Biochemist: The target is a Gfo/Idh/MocA family oxidoreductase from unclassified Caldilineaceae, possibly just one domain: MTLRAGIVGCGGISRAHATAYANLEGVTLSALCDINPKALNTRADEHDVSARYTDYEKMFRQEELDVISVCTHAPLHGPVAIAAARHGVNVLSEKPLSVDLQTADKMLAA

The starting binder is a nanobody, numbered sequentially along its chain: DVQLVESGGGLVQPGGSLRLSCAASESIAHILLMAWYRQGPGEQRELVAVIFDNGLTLYADSVKGRFTISRDNAKNMVYLLMSNLRPEDTAVYYCNRGRRGPWGQGTQVTVSS

Predicted complex (target, then binder):
């Protein structure tokens, strides 16, 4: 099978998720979303992702995704997860991993 | 690097069960995902199951409802519980941490009447 993965939130934490999806046989990093076009384009360029969105509702409507990683700050985890569920998309919600730093982009994939 | 060793394969009759084990050489608690793959005779290697660090699991359609992936971070183990096995599940099974390689030797599962 081939899993189609997306990421909502293209900040530092998303790098670990993007790298994991890009390196796993049978998984495609299909789409990225962030309200900040600079963060979005930076992460998307690193992995040659053409499906780029600033609106996660639009991403869920237009893409056929099996799973998404929610790499946003915590207040957005709920709203994004609810939207994904409405579209039948499985959710991997990133927990805050460091009380001092949100540096999961440097340690979670390692 | 984390070293992964697969075990638990064997010969089993159709309808039978096996539990495969994947032993890691160091902590897997911080690894985003662990996966099982399989490669049948003359076939390409295929993804069978994925378990994420938060416990989310995903399965290939061909094994949904029959296979269960799990992880035990205290023991540095990943498991694949296979139930209601069929001849088409015959393959070498591989554990992977979400990288394209290198692959271990795997563990052979043979389902034969």
């Amino acid at each position: 099978m081939t899993l189609r993965a997306g990421i909502v939130g293209c900040g530092g934490i998303s790098r670990a998720h993007a790298t994991a999806y890009a390196n796993l046989e049978g998984v495609t990093l299909s789409a990225l979303c962030d309200i900040n076009p600079k963060a979005l384009n930076t992460r998307a360029d690193e992995h040659d992702v053409s499906a780029r969105y600033t609106d996660y509702e639009k991403m869920f409507r237009q893409e056929e995704l099996d799973v998404i990683s929610v790499c946003t700050h915590a207040p957005l985890h709920g709203p994004v997860a609810i939207a994904a569920a409405r579209h039948g998309v499985n959710v991997l919600s990133e927990k805050p991993l460091s009380v001092d730093l949100q540096t999961a982009d440097k340690m979670l994939a390692a | 690097d984390v070293q992964l060793v697969e075990s638990g394969g064997g010969l089993v009759q159709p309808g039978g069960s096996l539990r495969l084990s994947c032993a890691a050489s160091e902590s897997i608690a911080h690894i985003l995902l662990m996966a099982w793959y399989r490669q049948g005779p003359g076939e390409q290697r295929e993804l069978v199951a994925v378990i994420f660090d938060n416990g989310l699991t995903l399965y290939a359609d061909s094994v949904k409802g029959r296979f269960t992936i799990s992880r035990d971070n205290a023991k540095n183990m990943v498991y694949l519980l296979m139930s209601n096995l069929r001849p088409e599940d015959t393959a070498v099974y591989y554990c992977n941490r979400g990288r394209r390689g290198p692959w271990g030797q795997g563990t052979q599962v043979t389902v034969s009447s």

How does it sit?

Structural biologist: It has no reliably predicted position on the target. Every structure and outcome here is a computational prediction, with no assay behind it.

Biochemist: Should I prioritize the binder mutations L33→I in CDR1 and F52→H in CDR2?

Structural biologist: No, predicted binding falls. They add branching at 33 and a more polar ring at 52, but the placement stays uncertain. The starting design remains our baseline, the best so far.

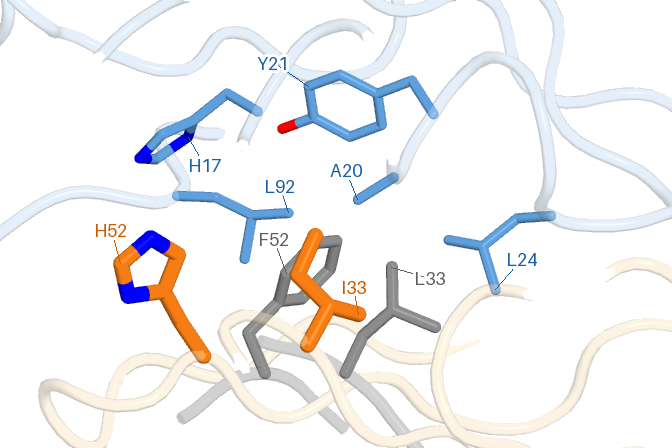
L33→I and F52→H near target Y21, L24 and L92, with old side chains gray, new ones orange and target residues blue. Here and below, any dashes link polar atoms that lie close in one sampled model; some don't hold up in repeat predictions, and the text doesn't count them.

Biochemist: What is the net effect of A35→N in CDR1 with R100→N in CDR3?

Structural biologist: A predicted loss. Amides replace a methyl and a positive charge, with no dependable contacts to explain the result.

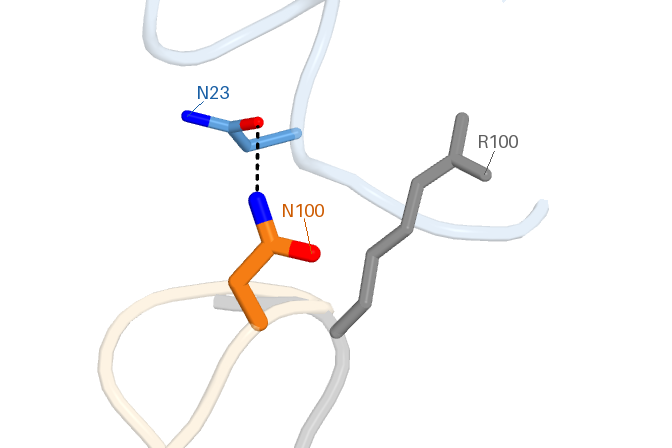
R100→N, superimposed, near target N23.

Biochemist: If I introduce F52→L alone, does binding go down?

Structural biologist: Yes, it is predicted to drop. The aromatic ring may matter, though neither version docks convincingly.

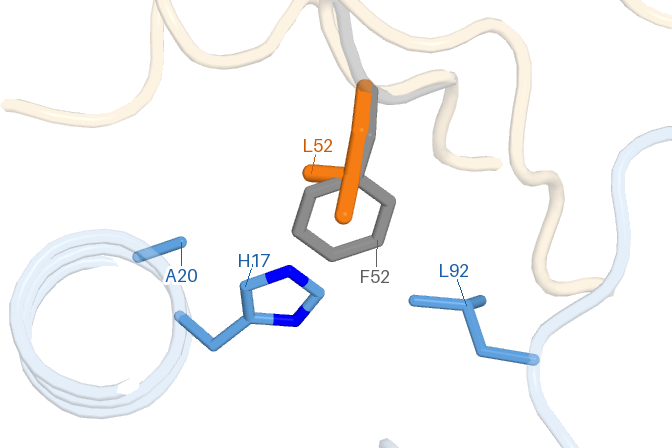
F52→L, superimposed, near target H17, A20 and L92.

Biochemist: Is L56→V in CDR2 with R99→Y in CDR3 worth prioritizing?

Structural biologist: No, expected binding falls. Shortening one side chain and making the other aromatic leaves the pose unresolved.

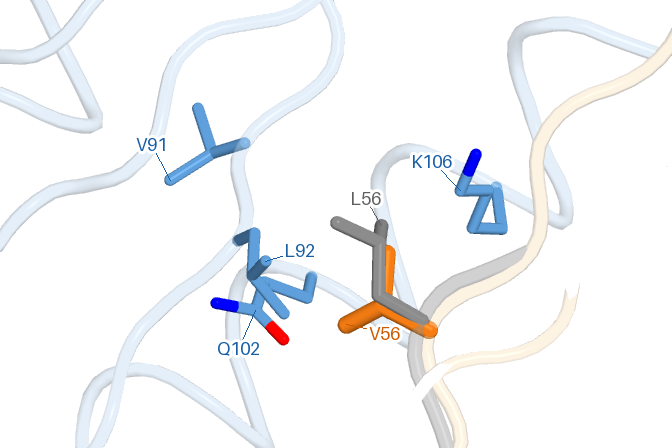
L56→V, superimposed, near target V91 and L92.

Biochemist: What comes of combining F52→Y, L58→R and Y59→F in CDR2 with R99→V?

Structural biologist: A net loss in computed binding. Hydroxyls and charges move around together, and without a credible interface I can't blame any one change.

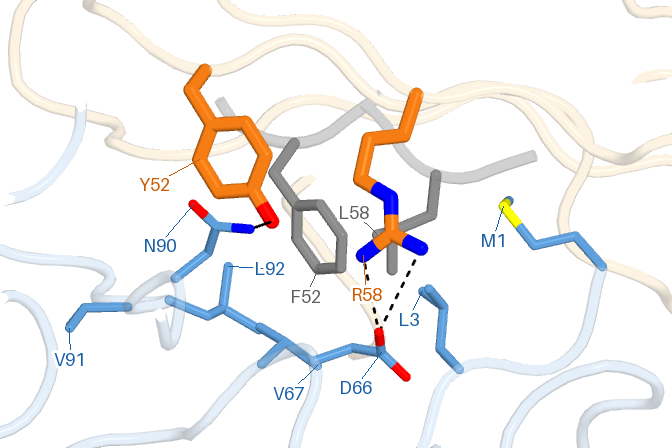
L58→R and F52→Y near target L3, V67 and L92.

Biochemist: Does binding drop with I31→V, D53→G, L58→G and G98→L, spanning all three CDRs?

Structural biologist: Yes, in the prediction. The glycines could loosen CDR2, but the placement is too uncertain to tell. We keep the starting design.

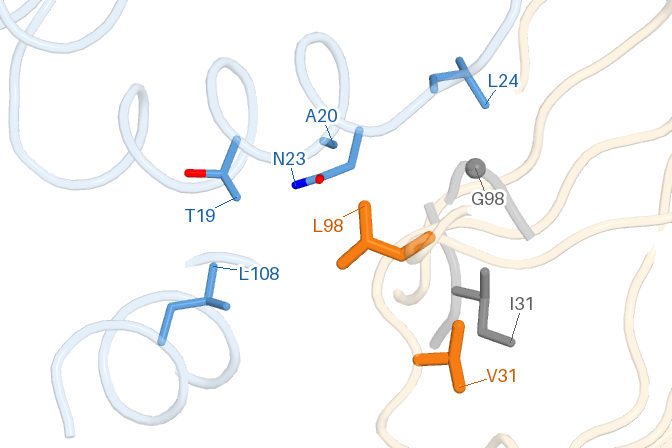
G98→L and I31→V near target A20, N23 and L24.

Biochemist: Should I prioritize H30→D with L33→M in CDR1?

Structural biologist: Yes, predicted binding rises, and this becomes the baseline. A defined pose appears, with binder M33 against target A20 and Y21 on a helix and L24 in the following loop. Flexible methionine plausibly suits that hydrophobic patch. Binder D30 makes no lasting contact, but could help indirectly, so the credit stays shared.

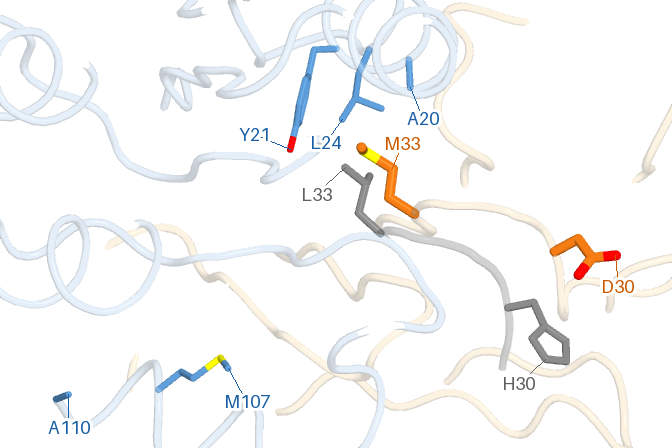
L33→M and H30→D near target A20, Y21 and L24.

Biochemist: What is the net effect of L58→K on that baseline?

Structural biologist: A predicted loss. Binder L58 rests on the target's strand residues L3, V67 and N90, and with lysine the pose becomes uncertain. A charge probably fits poorly on this largely nonpolar surface.

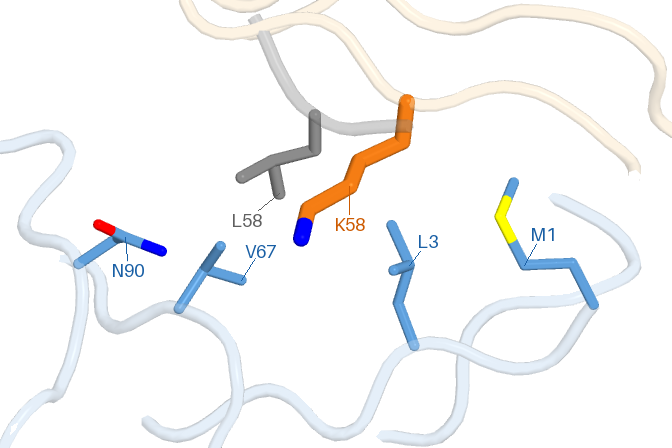
L58→K near target L3, V67 and N90.

Biochemist: If I introduce L56→E and R99→N, does binding go down?

Structural biologist: Yes, sharply in the model, and the pose is no longer trustworthy. Binder L56 lies against target N90 and L92, while R99 only grazes target N23. I suspect the carboxylate beside a leucine, but the mutations aren't separated.

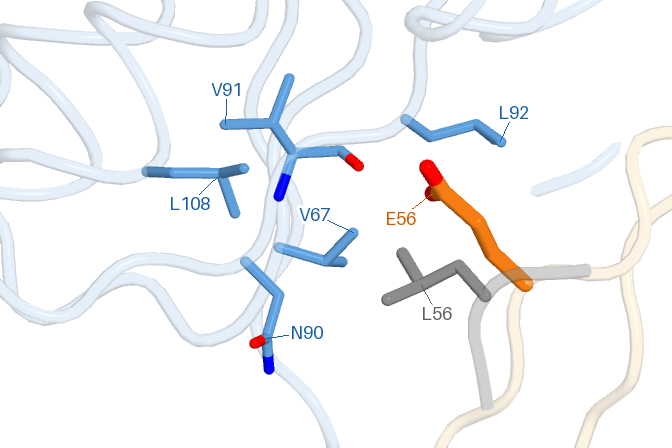
L56→E near target N90 and L92.

Biochemist: Would you prioritize N54→T in CDR2?

Structural biologist: No particular reason; predicted binding is about the same. Both small polar side chains touch target L92, so the baseline stands.

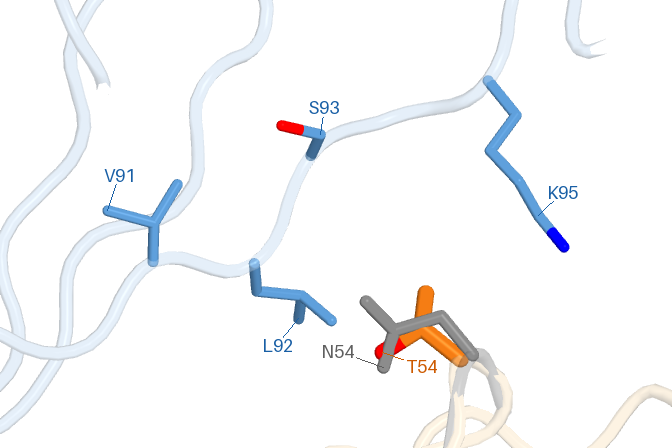
N54→T near target L92.

Biochemist: What does R100→K do overall?

Structural biologist: Essentially nothing to expected binding. Arginine's hydrogen bond to the backbone of target A22 gives way to lysine leaning on target N23. That bond seems dispensable, and we keep arginine.

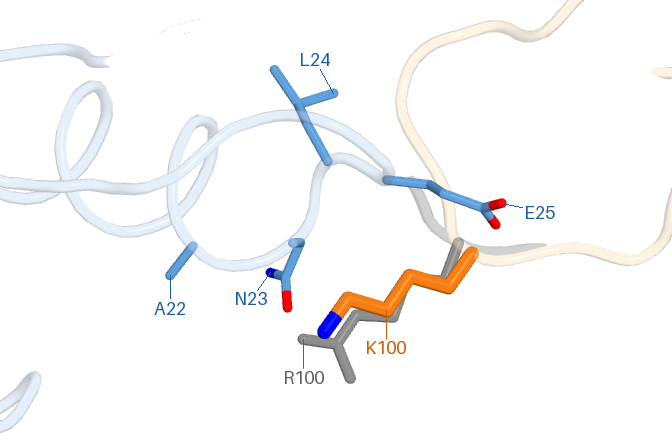
R100→K near target A22 and N23.

Biochemist: Does L32→Q in CDR1 lower binding?

Structural biologist: Yes, it is modelled to drop. Leucine sits against H17 and A20 of the target helix, whereas glutamine leaves the docking uncertain. That contact likely needs a nonpolar side chain.

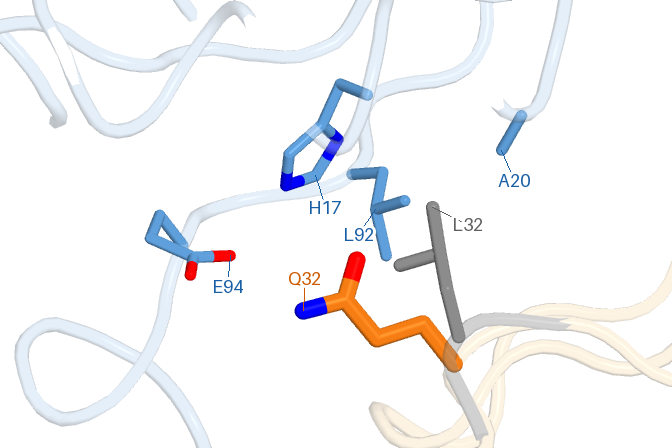
L32→Q, superimposed, near target H17 and A20.

Biochemist: Should I prioritize F52→L on the present baseline?

Structural biologist: No, predicted binding falls steeply. Binder F52 spans target Y21 on the helix and L92 on a strand, and with leucine no firm pose remains. Hydrophobicity alone seems insufficient; the ring's broad face probably matters.

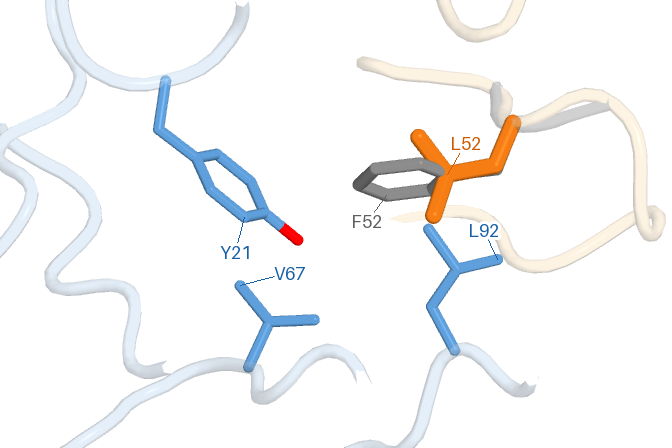
F52→L, superimposed, near target Y21 and L92.

Biochemist: What is the net effect of N54→T with R99→K?

Structural biologist: No appreciable predicted effect. Threonine keeps the contact with target L92, and lysine brushes target N23 just as arginine does. The baseline stays.

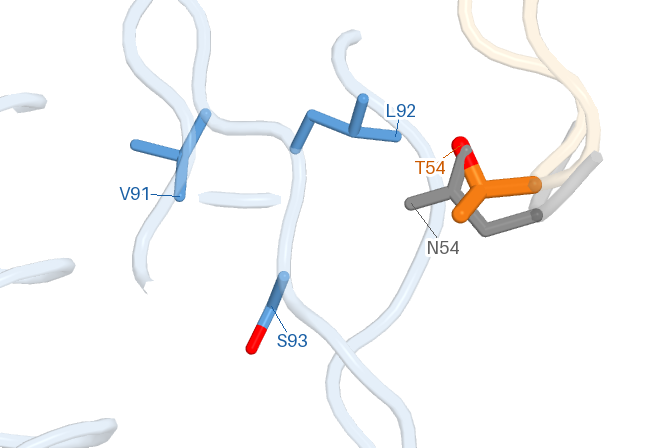
N54→T near target L92.

Biochemist: If I introduce G98→N in CDR3, does binding go down?

Structural biologist: No, predicted binding goes up greatly, making this the baseline. Glycine only skims target A20, N23 and L24, while asparagine settles against N23. Binder A35 and V50 also gain contact with target L24, and binder R99 hydrogen-bonds to the backbone of target A22. Replacing a flexible glycine may steady the loop and seat its neighbors.

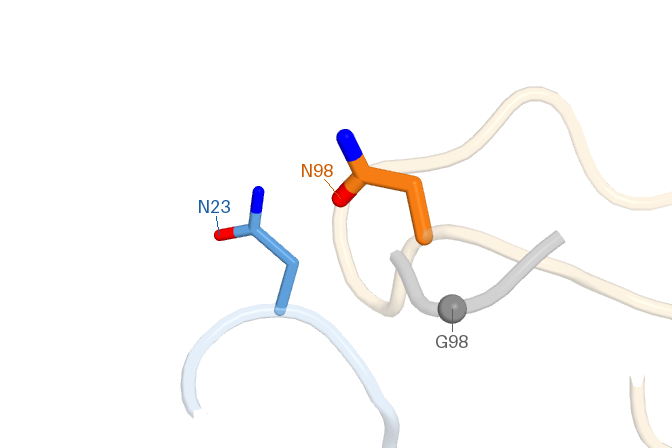
G98→N, superimposed, near target N23.

Biochemist: Is L32→N one to prioritize?

Structural biologist: No, expected binding falls a long way. Leucine now covers target A16, H17 and A20, and asparagine leaves no reliable pose. As with glutamine, an amide appears a poor substitute for hydrophobic contact.

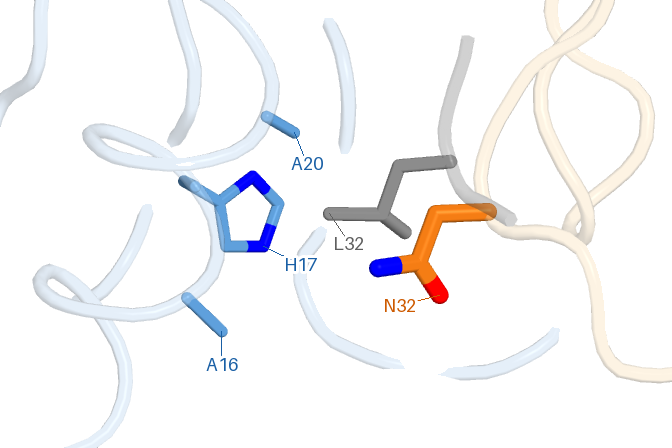
L32→N near target A16, H17 and A20.

Biochemist: What is the net effect of L32→M, N54→T, R99→K and R100→N together?

Structural biologist: A predicted gain, so all are carried forward. Binder M32 gives up target A16, keeps H17 and A20, and reaches Y21 and L92. Binder T54 still touches target L92. At 99, lysine retains the hydrogen bond to target A22's backbone, the main-chain bond with N23 and the packing on N23 and E25, but loses arginine's bonds to the backbones of L24 and V27.

Binder N100 grazes target N23, where R100 has no steady contact, while binder V50 and N98 lose their packing on target L24 and N23, respectively. Methionine's reach is a plausible explanation, but this mutant doesn't isolate it.

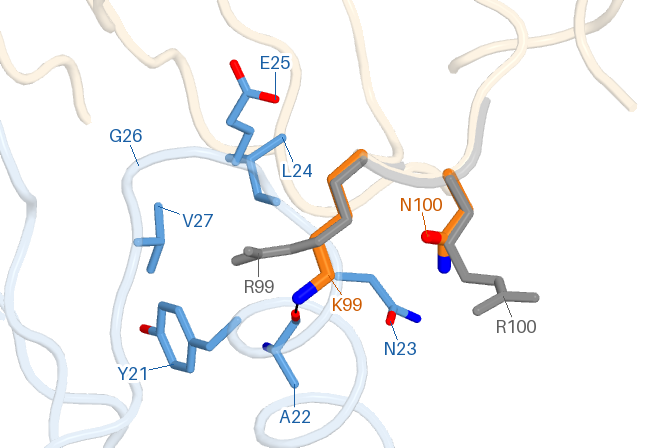
R99→K and R100→N near target A22, N23 and E25.

Biochemist: So does N98→D bring binding down?

Structural biologist: No, it holds roughly steady in the prediction. Either residue only brushes target N23 and L24, which may be why the charge matters little. Asparagine stays.

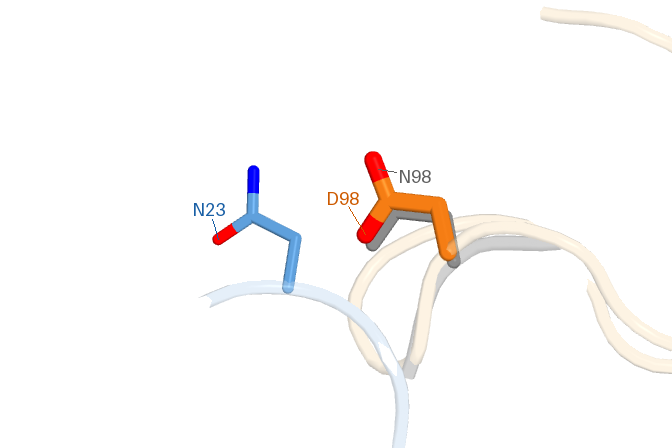
N98→D near target N23.

Biochemist: Should I prioritize M32→I?

Structural biologist: No, computed binding falls. Isoleucine contacts target A16, H17 and A20 but misses Y21 and L92. The shorter, branched side chain apparently cannot bridge helix and strand, so methionine stays.

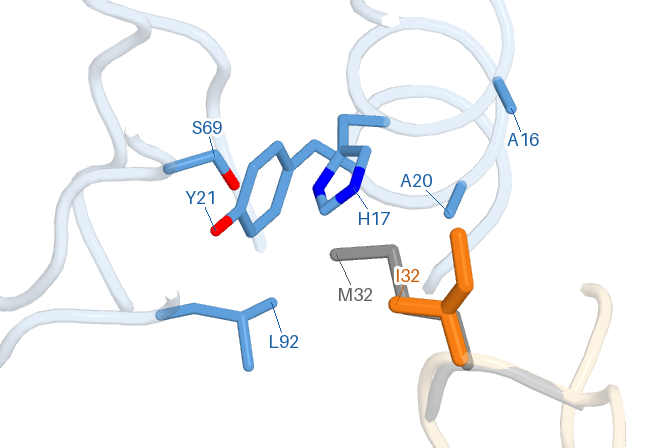
M32→I near target H17, A20, Y21 and L92.

Biochemist: Which design is best overall?

Structural biologist: The one carrying H30→D, L32→M, L33→M, N54→T, G98→N, R99→K and R100→N. It has a confidently modelled interface and far better predicted binding than the start: DVQLVESGGGLVQPGGSLRLSCAASESIADIMMMAWYRQGPGEQRELVAVIFDTGLTLYADSVKGRFTISRDNAKNMVYLLMSNLRPEDTAVYYCNRNKNGPWGQGTQVTVSS

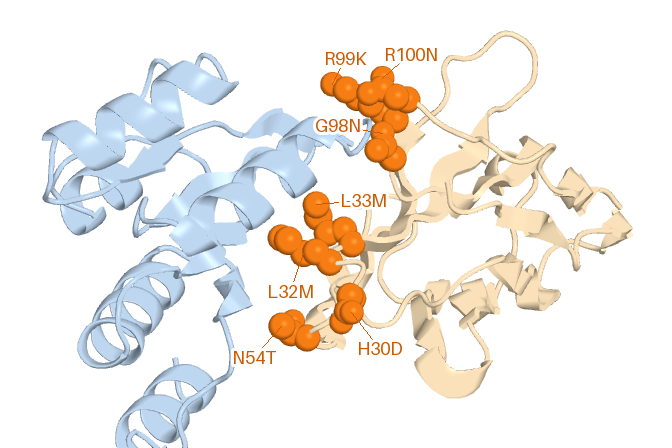
The final complex, with the target pale blue, the binder pale orange and side chains differing from the start as orange spheres.

Biochemist: What does this target want from a binder?

Structural biologist: The predictions favor hydrophobic coverage of its helix and strands. Binder M32 reaches from target H17, A20 and Y21 across to L92, while M33 covers A20, Y21 and L24. An aromatic F52 joins target Y21, V67 and L92, and leucines at 56 and 58 lie on the strands, around N90.

At the polar edge, they favor asparagine over glycine at binder 98, with aspartate tolerated, and lysine or arginine at 99 to bond with the target backbone. The framework contributes too, though untested by mutation: binder R45 forms a salt bridge with target E25, Y37 bonds to E25's backbone and W103 packs against it, while binder L47 makes a main-chain bond with target M1. Binder positions 54 and 100 accept conservative swaps.

The predictions argue against amides or isoleucine at binder 32, losing the ring at 52, lysine at 58 and, less certainly, glutamate at 56.